The target is a protein from Photorhabdus luminescens subsp. laumondii TTO1, listed as complete genome segment 10/17.

Target sequence: MVKIADYPQMKNYAWYLAEDIELTDRDALAFYERNWKYIEEDKLGLQERQLIERLIHEQGNGFLNV

Starting antibody Fv, with heavy (HC) and light (LC) chains each numbered sequentially: VH: EVQLVQSGAEVKKPGESLKISCKGSGYSFSLSWHGWVRQMPGKGLEWMGLIIPLTSNIEYSPSFQGQVTISADKSITTAYLQWSSLKASDTAMYYCARRPLLRRSPELSWGQGTLVTVSS VL: DIVMTQTPLSSPVTLGQPASISCRSSQSLLNSNGYSSLSWLQQRPGQPPRLLIYEVSNRASGVPDRFSGSGAGTDFTLKISRVEAEDVGVYYCMQYTSYRITFGGGTKVEIK

The predicted pose of the binder on its target:
């Protein structure tokens, strides 16, 4: 489960969701895939980079489908 | 365009240290993995391991764990392969390879290779 | 680690004739997304490897259509419909189901 509130760029583009909402890993990957054009790669913090890399590896078979 | 430019050929003696490099350009260095492949003279390709600069995550092949060090410097978009003490059996061609993390298709790019010769 | 077994080790072929290279994996390469993580590489003499085929059957950019890939599960095949002189080299299958990538032993294609 992925807490949106822990990840600034995910939170920015899901502000309409409750602050304590959690996503499955599958849904979190899909969120980044749908919204990648809005993600500011150079501003990703380490925790969010680690999440994205883990989601790519575990759910995306080694890539983000964008 | 994607380019991987490796450091030049090396002639070394057993016991010496060595660090070879692979400078990437034309792509997001952080959102790629950068791998190293050994090819001993007349032999096939052997996967050594990779680094993902996004997180600094490193994965070694079991045969190479503890034998080499893989690293990267994001500020100069360069990946490294390093030995603390070379052996004659390290004589080989070493390739770097890169794949993006952002597309389904694995668009592998390859460096030109670095020939390492270790002899007494 | 996933062991990749290629046959034959050497494939001498008359110009204009077909060649067929087999690759078998020690376990299924099918990913959760329904794709199989199997590529074919070509290495011409004195050159770095290059990508020919990815995800079993998709030709990489600039690869002639005489190259085709097929297979599923643990059994995969690369075919060259009409071998040309420029096709001489060593061909490798490669699996990438995880960060622990492995290669087949290689198949040398040469003109007889």
């Amino acid at each position: 489960m992925v807490k949106i509130a822990d990840y600034p760029q995910m939170k920015n583009y899901a502000w309409y969701l409750a602050e304590d909402i959690e996503l499955t890993d599958r849904d979190a990957l899909a969120f980044y895939e749908r919204n990648w054009k809005y993600i500011e790669e150079d501003k990703l913090g380490l925790q969010e980079r680690q999440l994205i890399e883990r989601l790519i590896h575990e759910q995306g078979n080694g890539f983000l489908n964008v | 365009e994607v380019q991987l430019v490796q450091s030049g050929a090396e002639v070394k003696k057993p016991g010496e240290s060595l660090k070879i490099s692979c400078k990437g350009s034309g792509y997001s260095f952080s959102l790629s993995w950068h791998g190293w492949v050994r090819q001993m003279p007349g032999k096939g390709l052997e996967w050594m391991g990779l680094i993902i600069p996004l997180t600094s995550n490193i994965e070694y092949s079991p045969s190479f764990q503890g034998q080499v060090t893989i690293s990267a410097d994001k500020s100069i978009t360069t990946a490294y392969l390093q030995w603390s003490s070379l052996k004659a059996s390290d004589t080989a061609m070493y390739y770097c390879a890169r794949r993006p993390l952002l597309r389904r298709s694995p668009e592998l790019s390859w460096g030109q290779g670095t020939l390492v010769t270790v002899s007494s | 680690d996933i062991v990749m077994t290629q046959t034959p080790l050497s494939s001498p072929v008359t110009l204009g004739q077909p060649a067929s290279i087999s690759c078998r994996s020690s376990q299924s390469l099918l990913n959760s997304n329904g794709y199989s993580s199997l590529s074919w590489l070509q290495q011409r003499p004195g050159q770095p490897p290059r990508l020919l085929i990815y995800e079993v059957s998709n030709r990489a950019s600039g690869v002639p259509d005489r190259f085709s890939g097929s297979g599923a599960g643990t059994d995969f095949t690369l075919k060259i419909s009409r071998v040309e002189a420029e096709d001489v080299g060593v061909y490798y299958c490669m699996q990438y189901t995880s960060y622990r990538i492995t290669f087949g032993g290689g198949t040398k294609v040469e003109i007889k």

All structures and binding effects here are computed, not measured.

HC L102 rests against target W36, L64 and V66, while HC R104 has no steady partner. Is a design with HC L to G at position 102 and R to K at 104 expected to bind worse?

Prediction: Yes, worse. No reliable pose emerges. Losing leucine's hydrophobic bulk is a plausible cause, though the swaps are not separated.

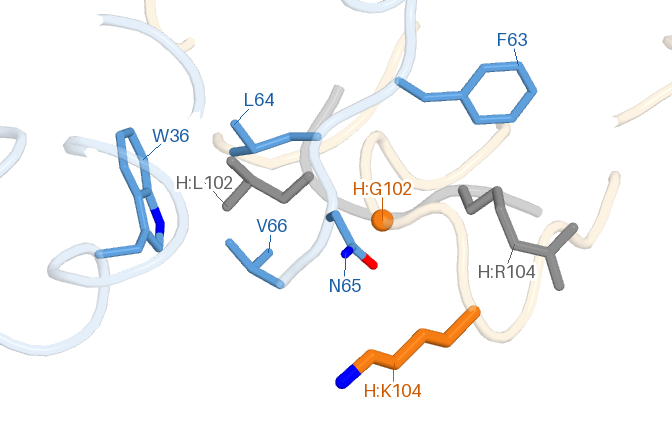
HC 102 L to G and 104 R to K by target W36, L64 and V66, with old side chains gray, new ones orange and target residues blue. Here and below, any dashes link polar atoms that lie close in one sampled model; only those that persist from model to model count as bonds in the text.

HC S30 grazes target E41 and R49, and HC T55 lies against target R49, Q50 and E53. Should you prioritize HC S to A at position 30 with T to I at 55?

Prediction: No, binding falls. The pose is uncertain, so contacts cannot show which lost hydroxyl matters, if either.

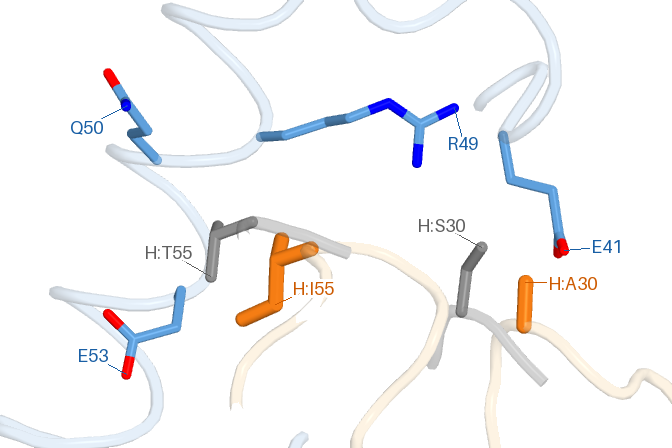
HC 30 S to A and 55 T to I by target E41, R49, Q50 and E53.

HC L101 touches target I56 and pairs backbones with target L64. Should HC L to I at position 101 go into affinity maturation?

Prediction: Optional; binding seems unaffected, and leucine stays. Isoleucine keeps the backbone hydrogen bond but loses I56. Elsewhere, HC S30 gains a hydrogen bond to target E41 and HC N57 loses one to target E53, so the changes may cancel.

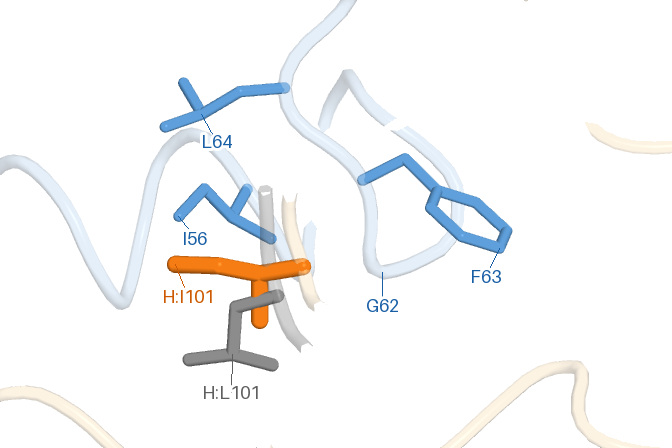
HC 101 L to I by target I56, G62, F63 and L64.

HC R99 hydrogen-bonds to the target's G62 backbone and leans on its F63. With HC R to F at position 99 and R to N at the unengaged 104, is modelled binding tightened or loosened?

Prediction: Loosened, with no dependable pose. Phenylalanine's side chain cannot donate that hydrogen bond, which may contribute.

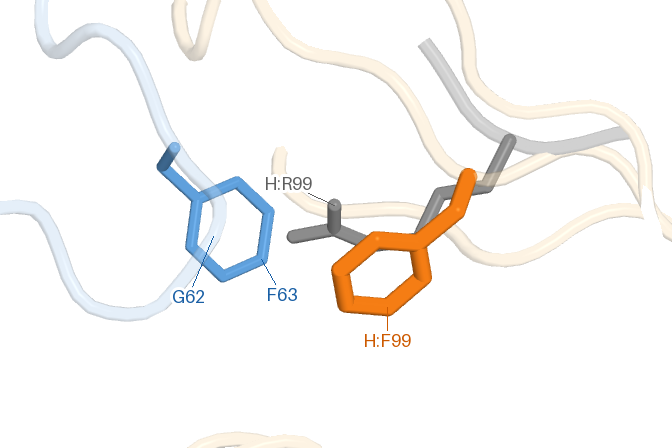
HC 99 R to F by target G62 and F63.

HC L54 sits against target R49, and LC S32 brushes target Q59 and N61. Are HC L to E at position 54 and LC S to E at 32 expected to worsen binding?

Prediction: Yes, and the pose is unresolved. Although glutamate could pair with R49, leucine may better suit the nonpolar stretch of that arginine. The LC swap could also be responsible.

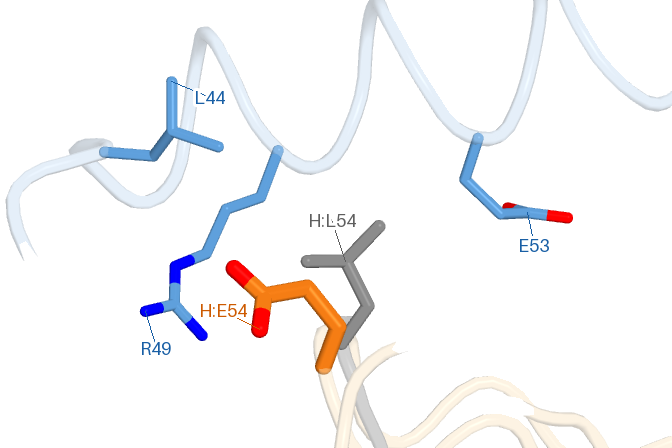
HC 54 L to E, overlaid on the earlier pose, by target L44, R49 and E53.

HC R99 contacts target G62 and F63, and HC L101 meets target I56 and L64. Does HC R to T at position 99 with L to I at 101 deserve priority?

Prediction: No, binding drops, and no clear pose forms. Since the 101 swap alone is neutral, suspicion falls on threonine, probably too short to replace arginine's contacts.

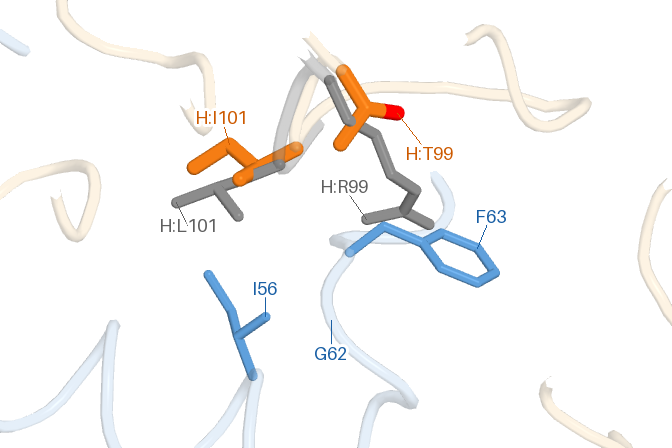
HC 99 R to T and 101 L to I by target I56, G62 and F63.

HC L101 and R103 both pair backbones with target L64. Should HC L to I at position 101 with R to H at 103 enter affinity maturation?

Prediction: No, the pair seems to undermine binding, leaving the pose in doubt. With isoleucine tolerated alone, arginine's side chain at 103 probably matters beyond its backbone bond.

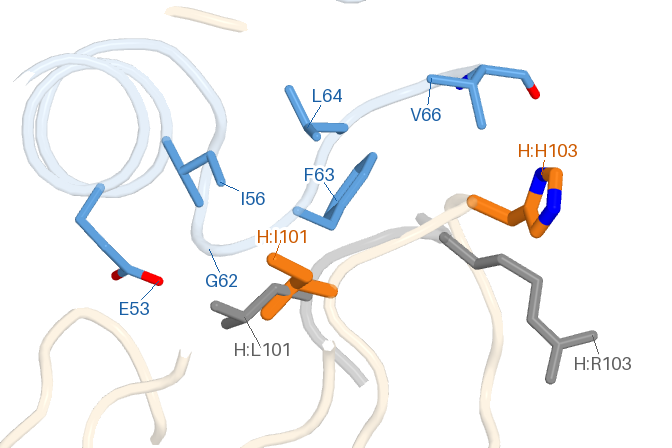
HC 101 L to I and 103 R to H by target I56, F63, L64 and V66.

HC R103 holds the backbone of target L64, while HC R104 lacks a stable contact. Do HC R to S at position 103 and R to F at 104 tighten or loosen computed binding?

Prediction: They appear to loosen it. Removing two positive charges may disturb this CDR-H3 loop, but there is no trustworthy pose to check.

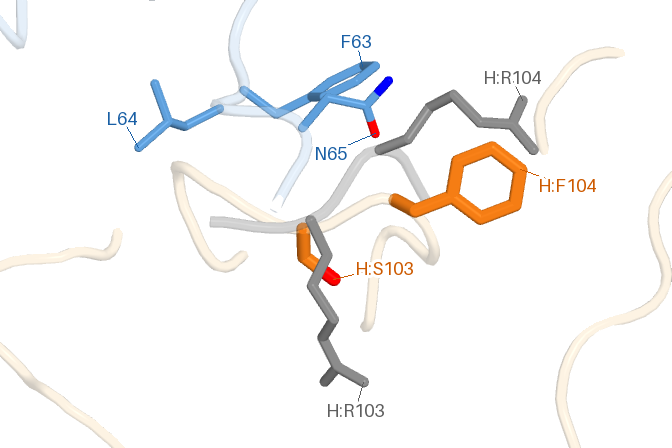
HC 103 R to S and 104 R to F, overlaid on the earlier pose, by target F63, L64 and N65.

HC N57 hydrogen-bonds to target E53, and HC P100 makes no lasting contact. Will HC N to R at position 57 with P to G at 100 worsen predicted binding?

Prediction: No, it improves, and both swaps carry forward in the best design so far. HC R57 forms a salt bridge with target E53, HC G100 grazes target F63, and the HC L54 backbone gains a hydrogen bond to target R49. Charge pairing, a more flexible loop or both may help.

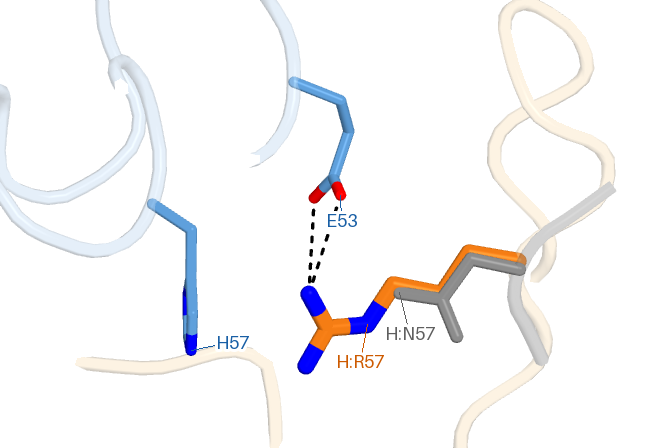
HC 57 N to R by target E53 and H57.

HC R103 now contacts target F63, L64 and N65, and HC R104 rests on target V66 and bonds to its backbone. Should you prioritize HC R to Y at position 103 with R to N at 104?

Prediction: No, binding falls. Tyrosine keeps F63 and L64 but drops N65, and asparagine only skims V66. New LC hydrogen bonds to target Q59 and N61 apparently cannot compensate.

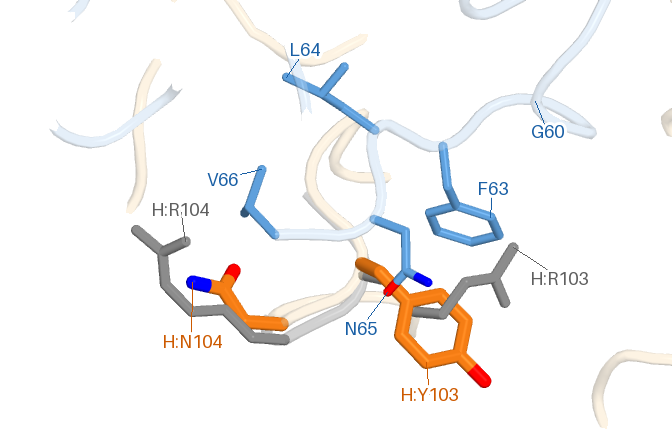
HC 103 R to Y and 104 R to N by target F63, L64, N65 and V66.

HC P106 lies against target F63. Does HC P to I at position 106 belong in affinity maturation?

Prediction: Yes, it seems to boost binding and is kept. Isoleucine still meets F63 and may fit the aromatic ring better. The contacts alone do not explain the gain, since hydrogen bonds to target N61 and N65 disappear.

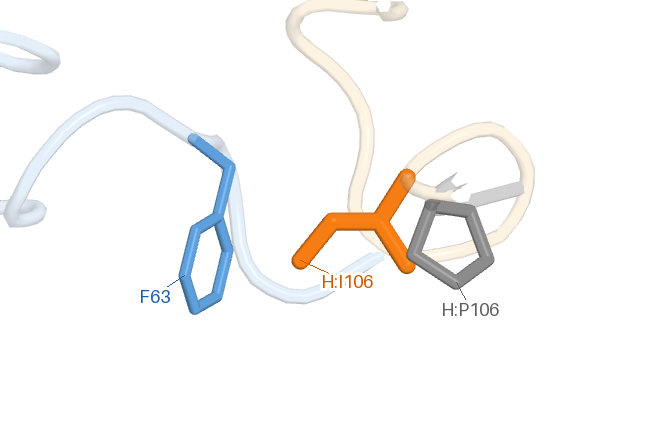
HC 106 P to I by target F63.

HC L31 touches target W36 and E41, and HC L102 touches target W36, L64 and V66. With HC L to Y at position 31 and L to V at 102, is modelled binding tightened or loosened?

Prediction: Greatly loosened. Tyrosine loses E41 and valine loses W36. Hydrogen bonds from HC S28 to target E41 and from CDR-H3 to the target's V66 backbone also vanish, suggesting that the leucines help seat both loops.

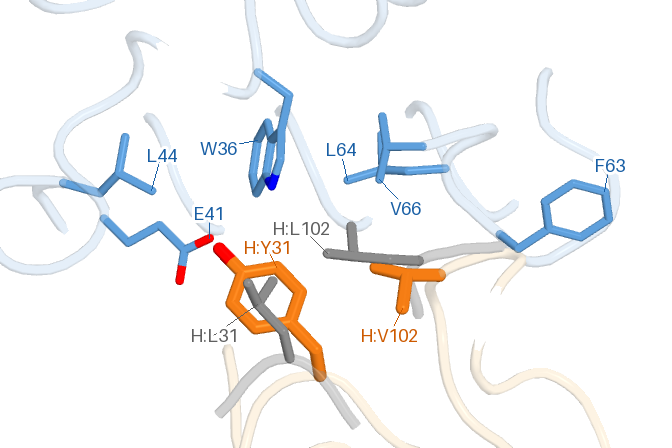
HC 31 L to Y and 102 L to V by target W36, E41, L64 and V66.

HC I52 presses on target E53, and HC L101 meets target I56 and L64. Is a design with HC I to V at position 52 and L to I at 101 expected to bind worse?

Prediction: Yes, far worse, despite new hydrogen bonds elsewhere. HC I101 keeps both contacts, but the shorter HC V52 scarcely reaches E53. That lost packing is the likelier cause, although the 101 swap's neutral result comes from an earlier design.

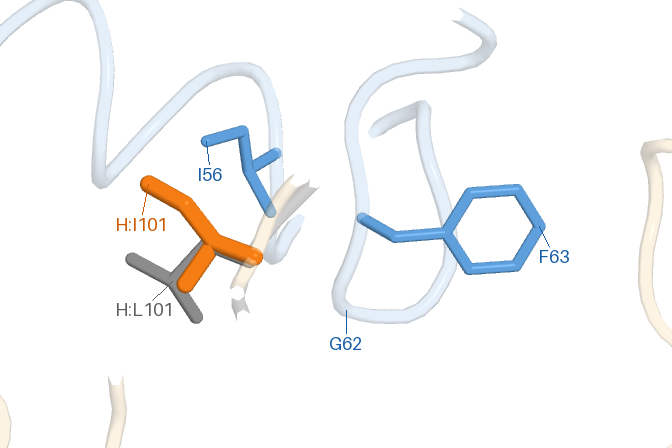
HC 101 L to I by target I56, G62 and F63.

HC S105 has no regular partner, and LC N31 rests against target N61. Should HC S to D at position 105 with LC N to D at 31 take priority?

Prediction: Yes, binding rises, making this the best design so far. LC D31 stays against N61 and HC D105 remains unengaged, but HC R57 gains packing and a hydrogen bond with target H57, and HC R103 regains its bond to target N65. Either aspartate may act indirectly by steadying the arginine-rich binding site.

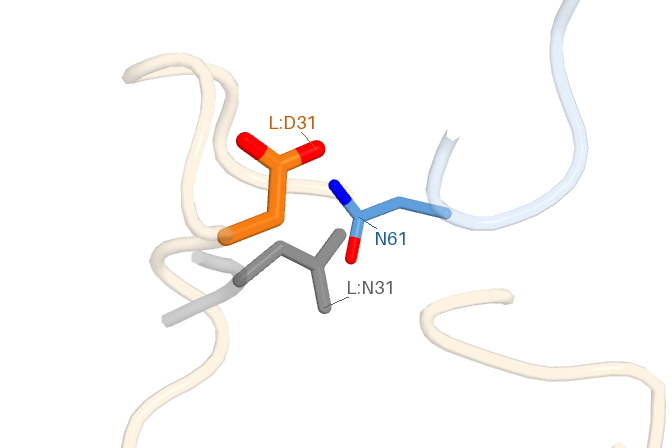
LC 31 N to D by target N61.

HC L31 sits against target W36 and E41. Should HC L to Y at position 31, on its own, go into affinity maturation?

Prediction: No, it seems to weaken binding. Tyrosine keeps both contacts, but HC S28 again loses its hydrogen bond to target E41, perhaps because the larger ring displaces CDR-H1.

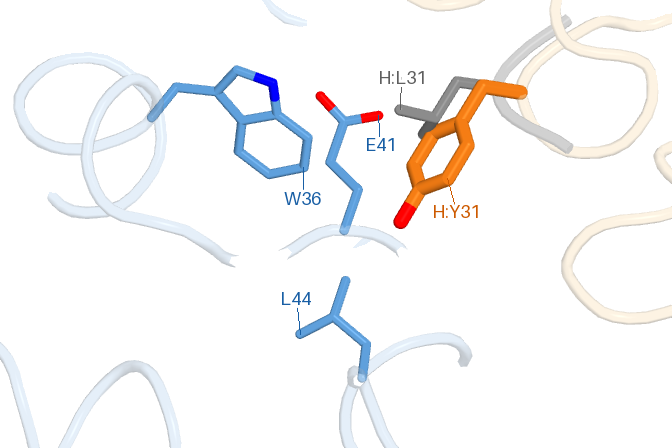
HC 31 L to Y by target W36, E41 and L44.

HC L102 spans target W36, L64 and V66. Does HC L to V at position 102 alone tighten or loosen computed binding?

Prediction: It loosens it, by the look of things. Valine retains L64 and V66 but misses W36. Together with the glycine design, this suggests the hydrophobic patch needs leucine's reach.

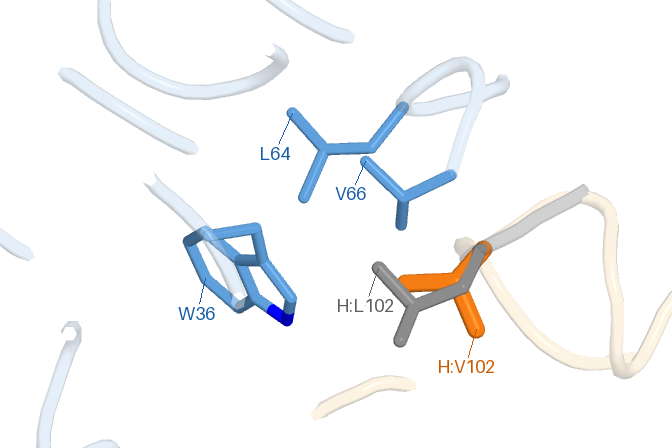
HC 102 L to V by target W36, L64 and V66.

HC S28 hydrogen-bonds to target E41, and HC L54 holds target R49 through packing and a backbone hydrogen bond. Will HC S to F at position 28 with L to K at 54 worsen predicted binding?

Prediction: Yes, by a large margin, with no credible pose. Phenylalanine lacks serine's hydroxyl, and lysine may repel R49. Designs with either charge at 54 lose ground, hinting at a nonpolar preference, though neither swap is tested alone.

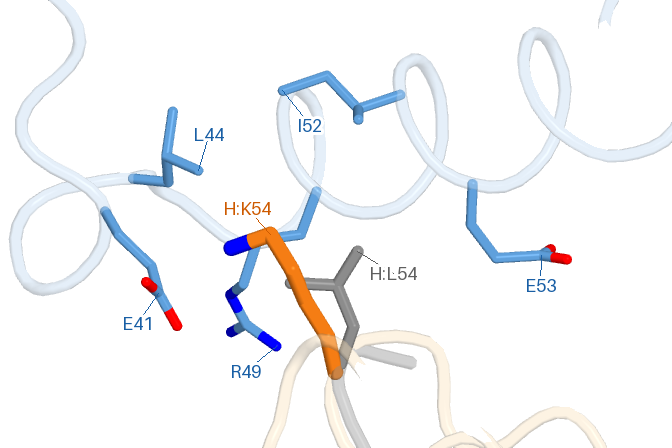
HC 54 L to K, overlaid on the earlier pose, by target E41, R49 and E53.

The best design overall carries HC R57, G100, D105 and I106 with LC D31. It is predicted to bind far better than the start, with moderate confidence in its interface.

Final sequence: VH: EVQLVQSGAEVKKPGESLKISCKGSGYSFSLSWHGWVRQMPGKGLEWMGLIIPLTSRIEYSPSFQGQVTISADKSITTAYLQWSSLKASDTAMYYCARRGLLRRDIELSWGQGTLVTVSS VL: DIVMTQTPLSSPVTLGQPASISCRSSQSLLDSNGYSSLSWLQQRPGQPPRLLIYEVSNRASGVPDRFSGSGAGTDFTLKISRVEAEDVGVYYCMQYTSYRITFGGGTKVEIK

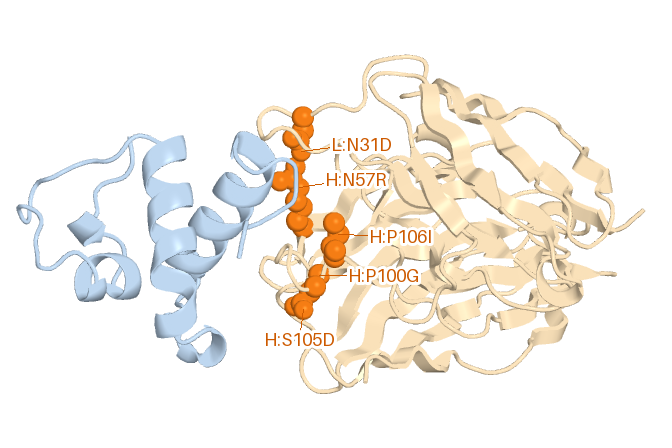
The whole final complex, with the target pale blue, the binder pale orange and side chains that differ from the start as orange spheres.

The predictions favor a binder whose CDR-H3 pairs backbones with target L64 and V66 and surrounds target F63. That means keeping arginine at HC 99, 103 and probably 104, with isoleucine at HC 106. Target W36 is best served by leucines at HC 31 and 102, and target E41 by a small hydrogen-bond donor at HC 28. Along the target helix bearing R49, E53 and H57, the favored set is nonpolar HC I52 and L54, HC T55 and a long, positive HC R57. That arginine is supported only together with HC G100, as HC D105 is only with LC D31.

They argue against shortening HC 52 or 102, putting aromatic rings at HC 28 or 31, placing a charge at HC 54 and removing the CDR-H3 arginines. The warnings at HC 31 and 102 are the firmest, because single swaps support them.